# Substitutions in a minibinder against a bacterial methyltransferase family protein

The target was a bacterial methyltransferase family protein, possibly a single domain of it.

Target sequence: MTVFGPKGYKTTTHAQWQDAAKAWNDWGQVLNQWLGPATQTMLDMAGVTTGSHVLDVAAGAGEQSLSAAARIGPTGQVLATDISENILEFAAENARAEGYENLDTMVVDAEALDVAPASFDVAISRVGLIYFPDQMAALARIRTALKPGSRFAAMVLSTP

Starting binder: MDYVEYPEDDFFHIYIIFIDSDDPNTLYLYNIRTGESVTVKLSEDDRRFKLELDGTRFLLRRR

In silico complex, binder last:
Amino acid sequence: MTVFGPKGYKTTTHAQWQDAAKAWNDWGQVLNQWLGPATQTMLDMAGVTTGSHVLDVAAGAGEQSLSAAARIGPTGQVLATDISENILEFAAENARAEGYENLDTMVVDAEALDVAPASFDVAISRVGLIYFPDQMAALARIRTALKPGSRFAAMVLSTP
Amino acid sequence: MDYVEYPEDDFFHIYIIFIDSDDPNTLYLYNIRTGESVTVKLSEDDRRFKLELDGTRFLLRRR
Repeated sequence: MTVFGPKGYKTTTHAQWQDAAKAWNDWGQVLNQWLGPATQTMLDMAGVTTGSHVLDVAAGAGEQSLSAAARIGPTGQVLATDISENILEFAAENARAEGYENLDTMVVDAEALDVAPASFDVAISRVGLIYFPDQMAALARIRTALKPGSRFAAMVLSTP
Repeated sequence: MDYVEYPEDDFFHIYIIFIDSDDPNTLYLYNIRTGESVTVKLSEDDRRFKLELDGTRFLLRRR
């Protein structure tokens, strides 16, 4: 049941994501097997390359952030963001387990994303965009974070 | 993937959406399975646009 008002709604949504973090981490592993090639295509088409500064919005457990971290090398940086501290703890653990030191996490609501303007070469979101209550507000914040001439790439899934 | 018991090919569709920071009112949608591309233009004042997952198919909807 949604708590009334935009702030109350976001608080309820945050609690739902916190409670479900382990399940989403486990589900993400299954999704990674299915989405691996699509994730690589998304990163290719987004232009993620050596030295890129990458913003990952609604990163979840971070498989696509880890894939980005592998591409950009030690001169690049991935900032994995999500509203759920719990799910980002899994992302950090997964990065450590894989030996990546070029991935940081930040707990933040995409609609209130407060990073330095024009500081990222590319932004990505894998299966996260549909969960934002105000997608246009989130996109405006993502755009502010991107350098001129940069790109946001999102993967979305639908069922038949 | 080498082998995964996969639902039928029509179970879901994967789209990659692109938005260039210099042209925020143009969405490029790429269907990974079919290779088809669509361009969707948003008006500068169109705040009713929403992407939704409705359980059986991907939808672009105005709010």

All structures and effects on binding described here were computed, and none was measured.

## The first strand and the loops

Trial 1 made the binder substitutions Tyr15Glu/Ser21Lys/Arg63Lys. Tyr15 paired through its backbone with target Val156, Ser21 hydrogen-bonded to target Arg143 and the Lys147–Ser150 loop, and Arg63 had no stable contact. Predicted binding was much weaker, and the starting design remained the current lead. No reliable pose emerged to show which substitution was responsible.

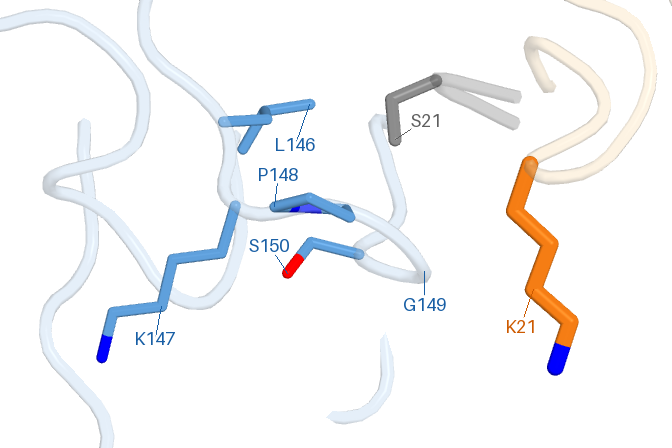
Ser21Lys beside target Leu146–Ser150, with the old side chain gray, the new one orange and target residues blue. In every panel, a dashed line is a polar contact in that particular model; the text goes by what most predictions agree on, which may be fewer bonds.

In trial 2, Asp20Gln/Phe49Trp/Lys50Glu replaced a salt-bridge partner of target Arg151 and two residues that grazed the target near Gln135. The calculation disfavored the set. In a shifted pose, Trp49 packed against target Met136, but Glu50 made no contact and neutral Gln20 only brushed Arg151. The lost charge pair was a plausible cost.

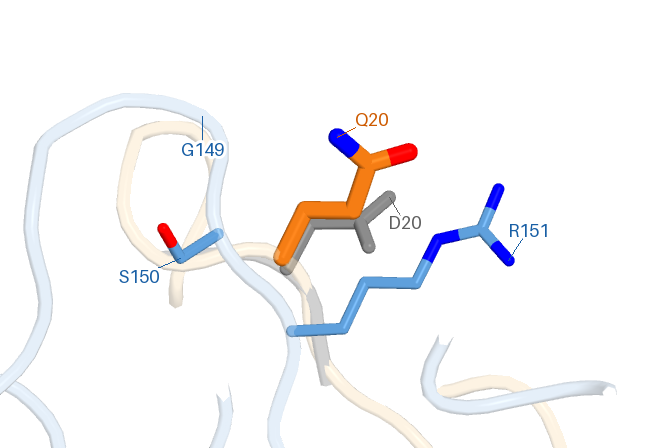
Asp20Gln near target Gly149, Ser150 and Arg151.

Trial 3 introduced Tyr6Arg/Pro24Glu/Leu51Thr. Tyr6 had no steady partner, Pro24 rested on target Arg143, and Leu51 touched target Leu129 and Gln135. These substitutions were predicted to weaken binding. Arg6 reached target Trp34 and Glu24 formed a salt bridge with Arg143, while Thr51 disengaged. The new ion pair may have been too exposed to offset losses elsewhere.

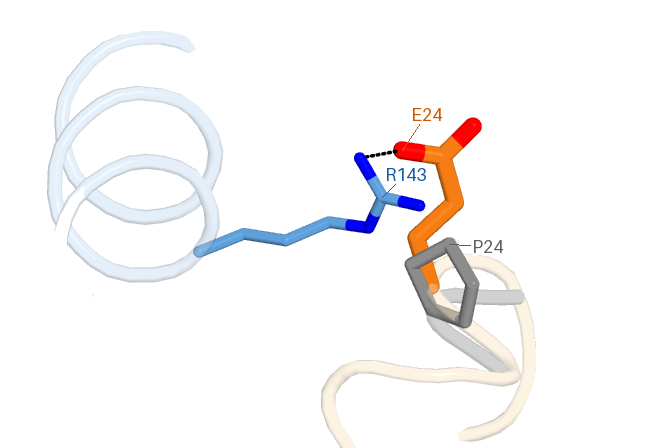
Pro24Glu beside target Arg143.

Phe12Val/Leu51Phe/Thr56Asp followed in trial 4, altering Leu51 again, along with Phe12, which lay against target Trp34 and Thr159, and Thr56, which met target Pro160. The set was strongly disfavored by the calculation. No dependable pose was found, although losing an aromatic ring or placing a charge beside the nonpolar proline could have contributed.

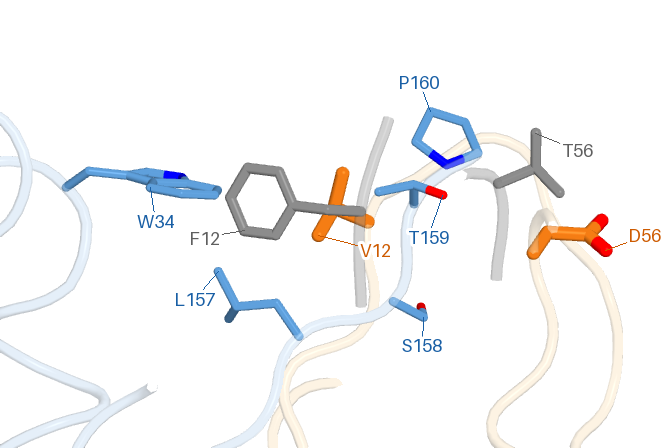
Phe12Val and Thr56Asp near target Trp34 and Leu157–Pro160.

## The helix and the strand pairing

Trial 5 combined Val4Ile/Leu51Phe/Arg57Phe. Val4 packed against target Trp34, Leu51 against target Leu129, and Arg57 skimmed target Ser158 and Thr159. Predicted binding was essentially unchanged, and the set was not kept. None of the new residues held a contact, but the binder shifted and gained others, including with target Met136 and Pro160. Leu51Phe alone therefore seemed unlikely to explain trial 4.

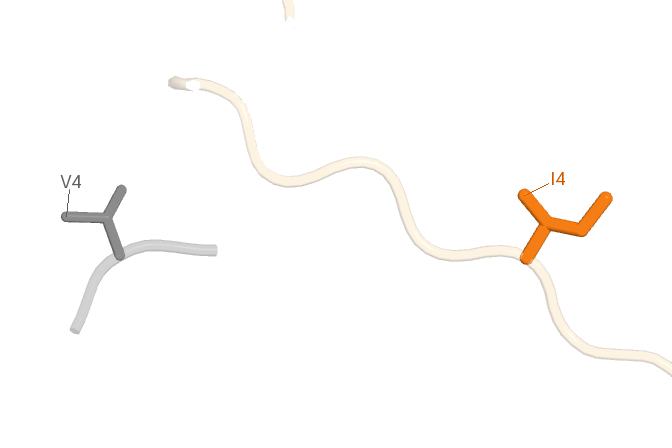
Val4Ile, with the old binder laid onto the new pose and no target residue near enough to draw.

In trial 6, Tyr6Phe/Ile14Met/Arg57Thr changed two largely unengaged residues and Ile14, which sat among target Ala38, Met155 and Leu157. Binding was predicted to weaken. The pose moved: Phe6 reached target Trp34, Thr57 was free, and Met14 touched target Leu35 and Leu157. Both Met14 and binder Ile16 lacked the former contact with Met155, suggesting that branched isoleucine fitted this hydrophobic patch better.

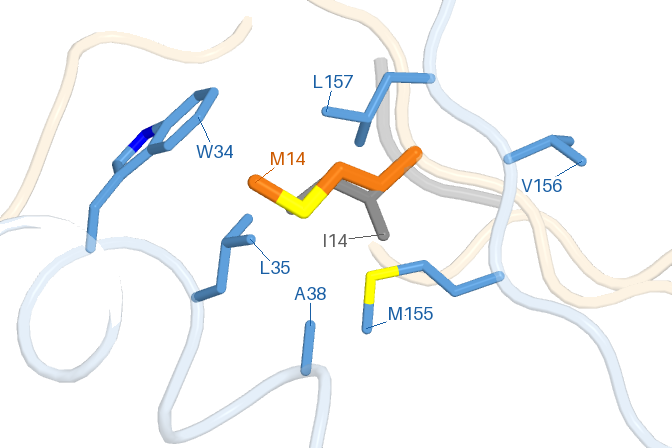
Ile14Met among target Trp34, Leu35, Ala38 and Met155–Leu157.

Trial 7 tested Tyr6Asn/Ser21Thr/Asp22Glu. Tyr6 lay off the target, whereas Ser21 and Asp22 both hydrogen-bonded to the backbone of target Gly149. The calculation strongly disfavored this combination and gave no trustworthy pose. Even conservative changes might have disturbed the geometry of these bonds, but the cause was unresolved.

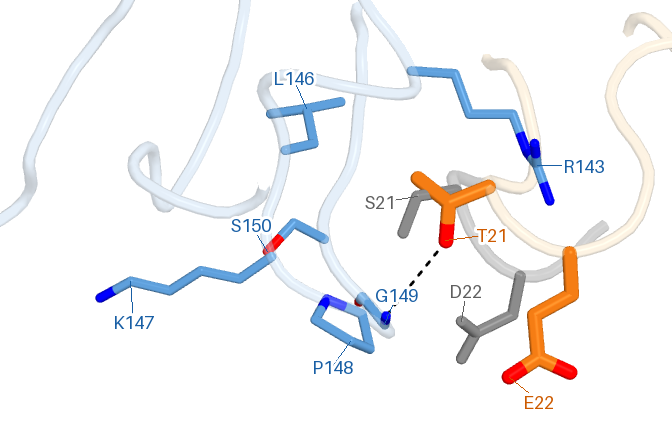
Ser21Thr and Asp22Glu beside target Arg143 and Leu146–Ser150.

Trial 8 made Glu5Leu/Ile17Val/Asp20His. Glu5 had no lasting contact, Ile17 paired with target Ala154 and packed against target Val156, and Asp20 engaged target Arg151. Predicted binding was far weaker, with no credible pose. As in trial 2, the acid at position 20 was gone, although the shorter side chain at 17 may also have mattered.

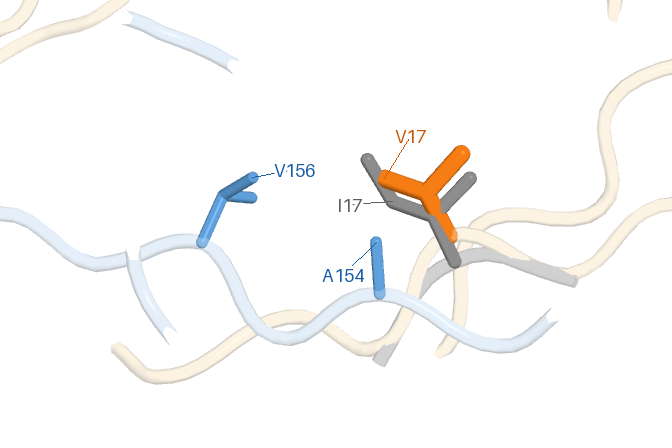
Ile17Val beside target Ala154 and Val156.

## The two ends of the paired strand

In trial 9, Phe12Tyr/Tyr30His/Thr56Ile altered the residues touching target Trp34 and Thr159, target Met45, and target Pro160, respectively. The calculation showed no clear preference, so the current lead stood. Tyr12 spread across Trp34 and target Leu157–Pro160, His30 retained Met45, and Ile56 lost its contact. Rings apparently could stand in for one another at 12 and 30.

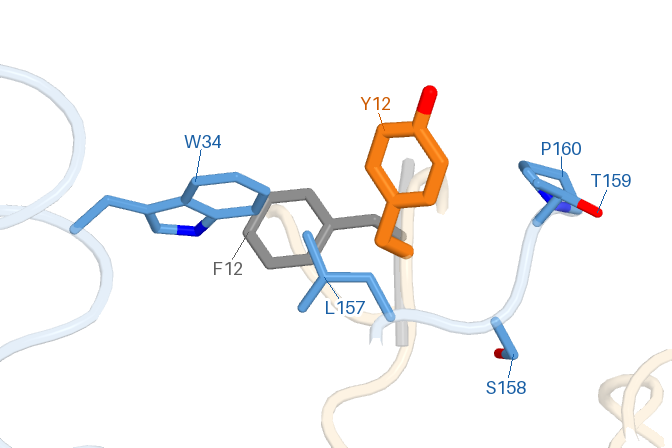
Phe12Tyr against target Trp34 and Leu157–Pro160.

Trial 10 applied Phe12His/Ser21Trp/Lys50Leu. Phe12 packed against target Trp34, Ser21 bonded to the target loop around Gly149, and Lys50 grazed target Pro133 and Gln135. Predicted binding stayed about level, and the set was not adopted. In a shifted pose, His12 paired with target Ser158, Leu50 met target Met136, and Trp21 lay along the loop while keeping backbone bonds to target Arg143 and Ser150. Bulk at position 21 was thus an unlikely explanation for trials 1 and 7.

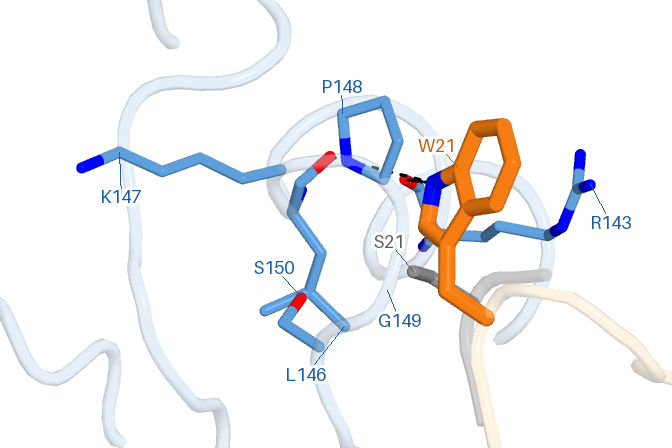
Ser21Trp along target Arg143 and Leu146–Ser150.

Phe11Tyr/Ile19Leu/Thr56Asp made up trial 11. Phe11 and Thr56 both touched target Pro160, and Ile19 packed against target Leu139 and Phe152. The substitutions were predicted to weaken binding greatly, and no reliable pose resulted. Because Thr56Asp also appeared in trial 4, whereas isoleucine was tolerated there, the acid came under suspicion, though Ile19Leu could equally have contributed.

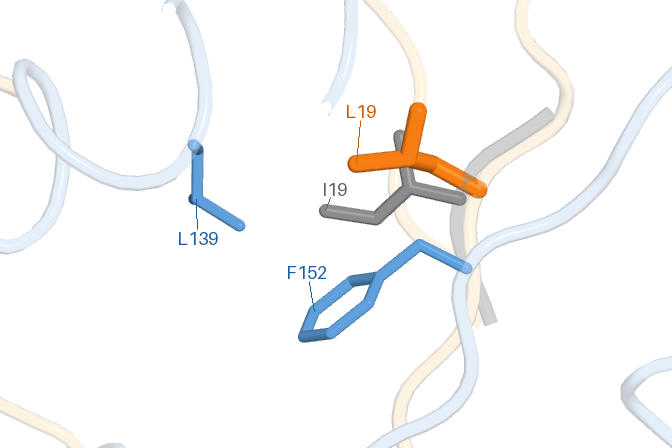
Ile19Leu beside target Leu139 and Phe152.

## The helix and the C-terminal loops

Trial 12 introduced Pro7Val/Glu8Met/Tyr28Glu. Of the old residues, only Pro7 held a steady contact, with target Trp34. Predicted binding was stronger, and this design became the current lead. The pose shifted, with Met8 covering Trp34 in place of residue 7 and Glu28 just reaching target Arg151. Flexible, nonpolar methionine plausibly suited the indole ring, and a second acid the arginine, but neither effect was isolated.

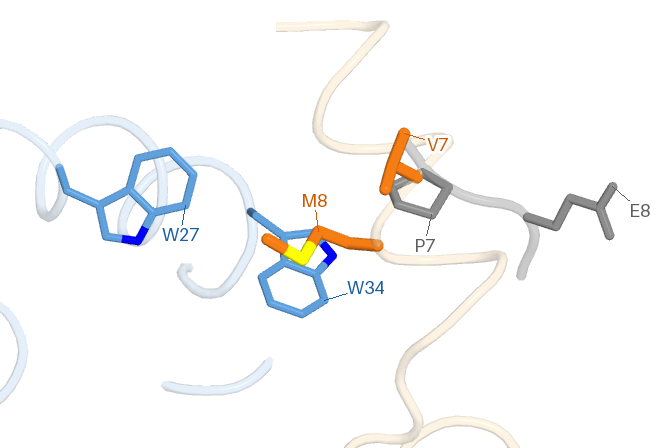
Glu8Met and Pro7Val near target Trp27 and Trp34, with the old binder laid onto the new pose.

Trial 13 added Met1Tyr/Phe49Tyr/Arg61Gln to this lead, in which Met1 touched target Val30, Phe49 packed against target Met136 and Leu139, and Arg61 was free. The calculation disfavored the change. Tyr1 moved to target Gln33, Gln61 brushed target Pro133 and Gln135, and Tyr49 lost its packing, perhaps because a hydroxyl suited that nonpolar surface poorly.

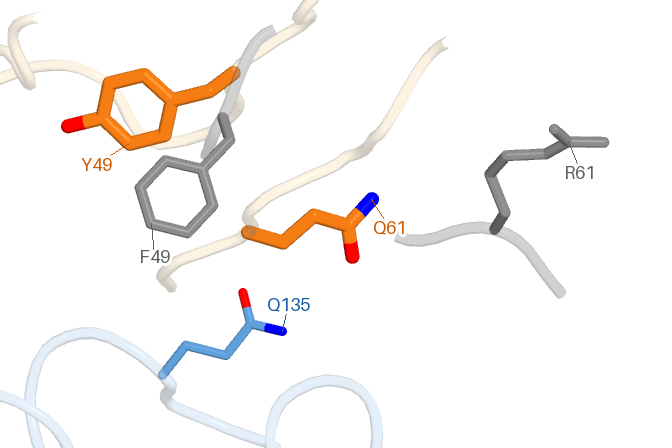
Arg61Gln and Phe49Tyr near target Gln135, with the old binder laid onto the new pose.

In trial 14, Glu44Ser/Arg47Lys/Phe49Leu replaced the unengaged Glu44, an arginine that grazed target Met136, and the phenylalanine on target Met136 and Leu139. The set was predicted to strengthen binding and was carried forward as the current lead. Ser44 packed against Met136, Lys47 formed backbone bonds with target Gln135 and Met136, and Leu49 bonded through its backbone to Gln135. Smaller side chains may together have let the binder loop settle closer.

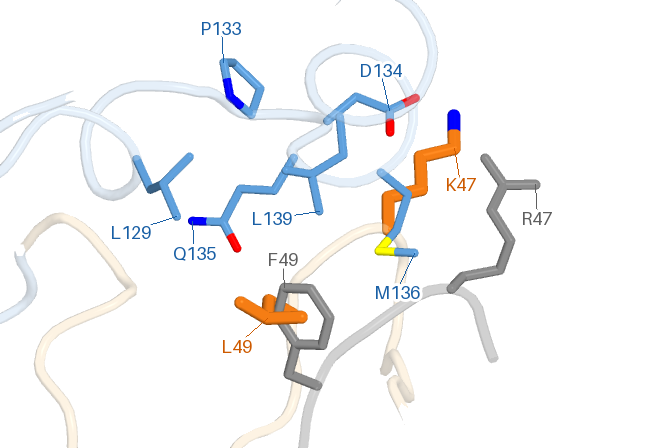
Phe49Leu and Arg47Lys near target Leu129, Pro133–Met136 and Leu139.

## Packing along the strand and its flanks

Trial 15 made Val4Phe/Phe18Val/Leu60Phe. Val4 touched target Val30, Phe18 spanned target Met45, Arg151 and Ala153, and Leu60 contacted target Gln135 and Val156. Predicted binding was weaker. Phe4 additionally reached target Trp34 and Phe60 target Leu129, but Val18 lost Ala153, and binder Asp20 lost its salt bridge. The ring at 18 may have helped to position Arg151.

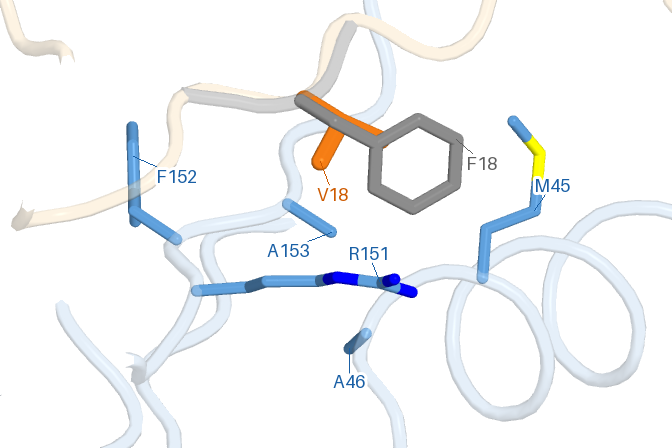
Phe18Val among target Met45, Ala46 and Arg151–Ala153.

Met1Gln/Ile19Phe/Arg48Trp was examined in trial 16. Met1 now lay on target Gln33, Ile19 packed against target Leu139, and Arg48 hydrogen-bonded to the backbone of target Pro133. The calculation strongly disfavored the set. Gln1 made only glancing contact, Phe19 exchanged Leu139 for target Phe152, and Trp48 kept its packing but lost the hydrogen bond. Either that bond or the fit of isoleucine, also replaced in trial 11, could have been important.

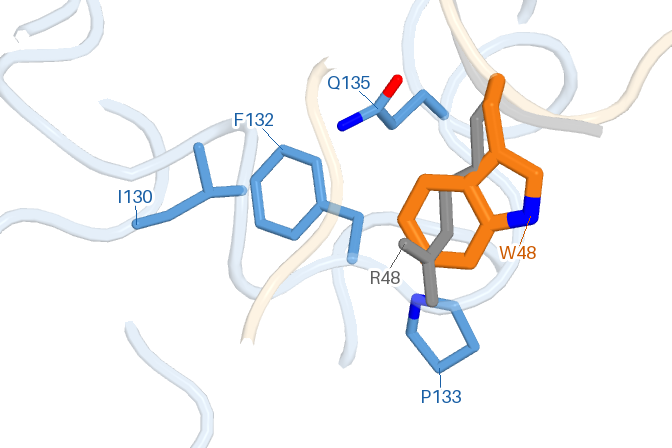
Arg48Trp beside target Ile130, Phe132, Pro133 and Gln135.

Trial 17 changed three consecutive strand residues, His13Glu/Ile14Val/Tyr15Asp. His13 and Tyr15 paired with target Ser158 and Val156, while Ile14 touched target Trp34, Leu35, Ala38, Met155 and Leu157. Binding was predicted to weaken markedly. The backbone pairing survived, but Val14 lost all three helix contacts and Asp15 no longer packed against Ser158. Reduced hydrophobic burial was a likely cause, and an acid at 15 had also accompanied the decline in trial 1.

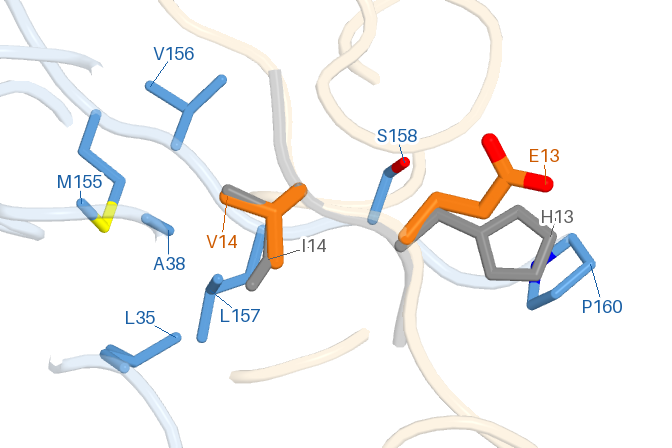
Ile14Val and His13Glu near target Leu35, Ala38, Met155–Ser158 and Pro160.

## What the target wants from a binder

The best design came from trial 14 and carried Pro7Val/Glu8Met/Tyr28Glu/Glu44Ser/Arg47Lys/Phe49Leu. Its interface was modelled with confidence, and its predicted binding was much stronger than that of the starting design.

Final binder: MDYVEYVMDDFFHIYIIFIDSDDPNTLELYNIRTGESVTVKLSSDDKRLKLELDGTRFLLRRR

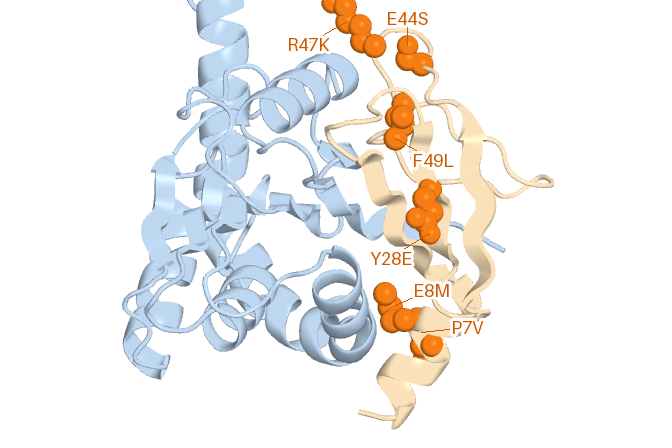
The final complex, with the target pale blue, the binder pale orange and side chains that differ from the start as orange spheres.

The predictions favored a binder strand, residues 13–19, paired with target Phe152–Ser158 and bearing substantial hydrophobic side chains: isoleucine at 14, 16 and 19, and aromatic rings at 15 and 18. They also favored nonpolar cover for target Trp34 from binder Met8 and a ring at 12, and acids at 20 and 28, both of which formed salt bridges with target Arg151 in the final model. Binder residues 47–49 held target Pro133–Met136 largely through backbone bonds, with Lys47, Arg48 and Leu49 the preferred combination. Position 21 accommodated serine or tryptophan, each keeping its backbone bonds.

The calculations argued against shortening or reshaping the strand's hydrophobic side chains, removing the acid at 20, and placing acids at 15 or 56. Because every trial changed three residues together, these preferences remained inferences from combinations.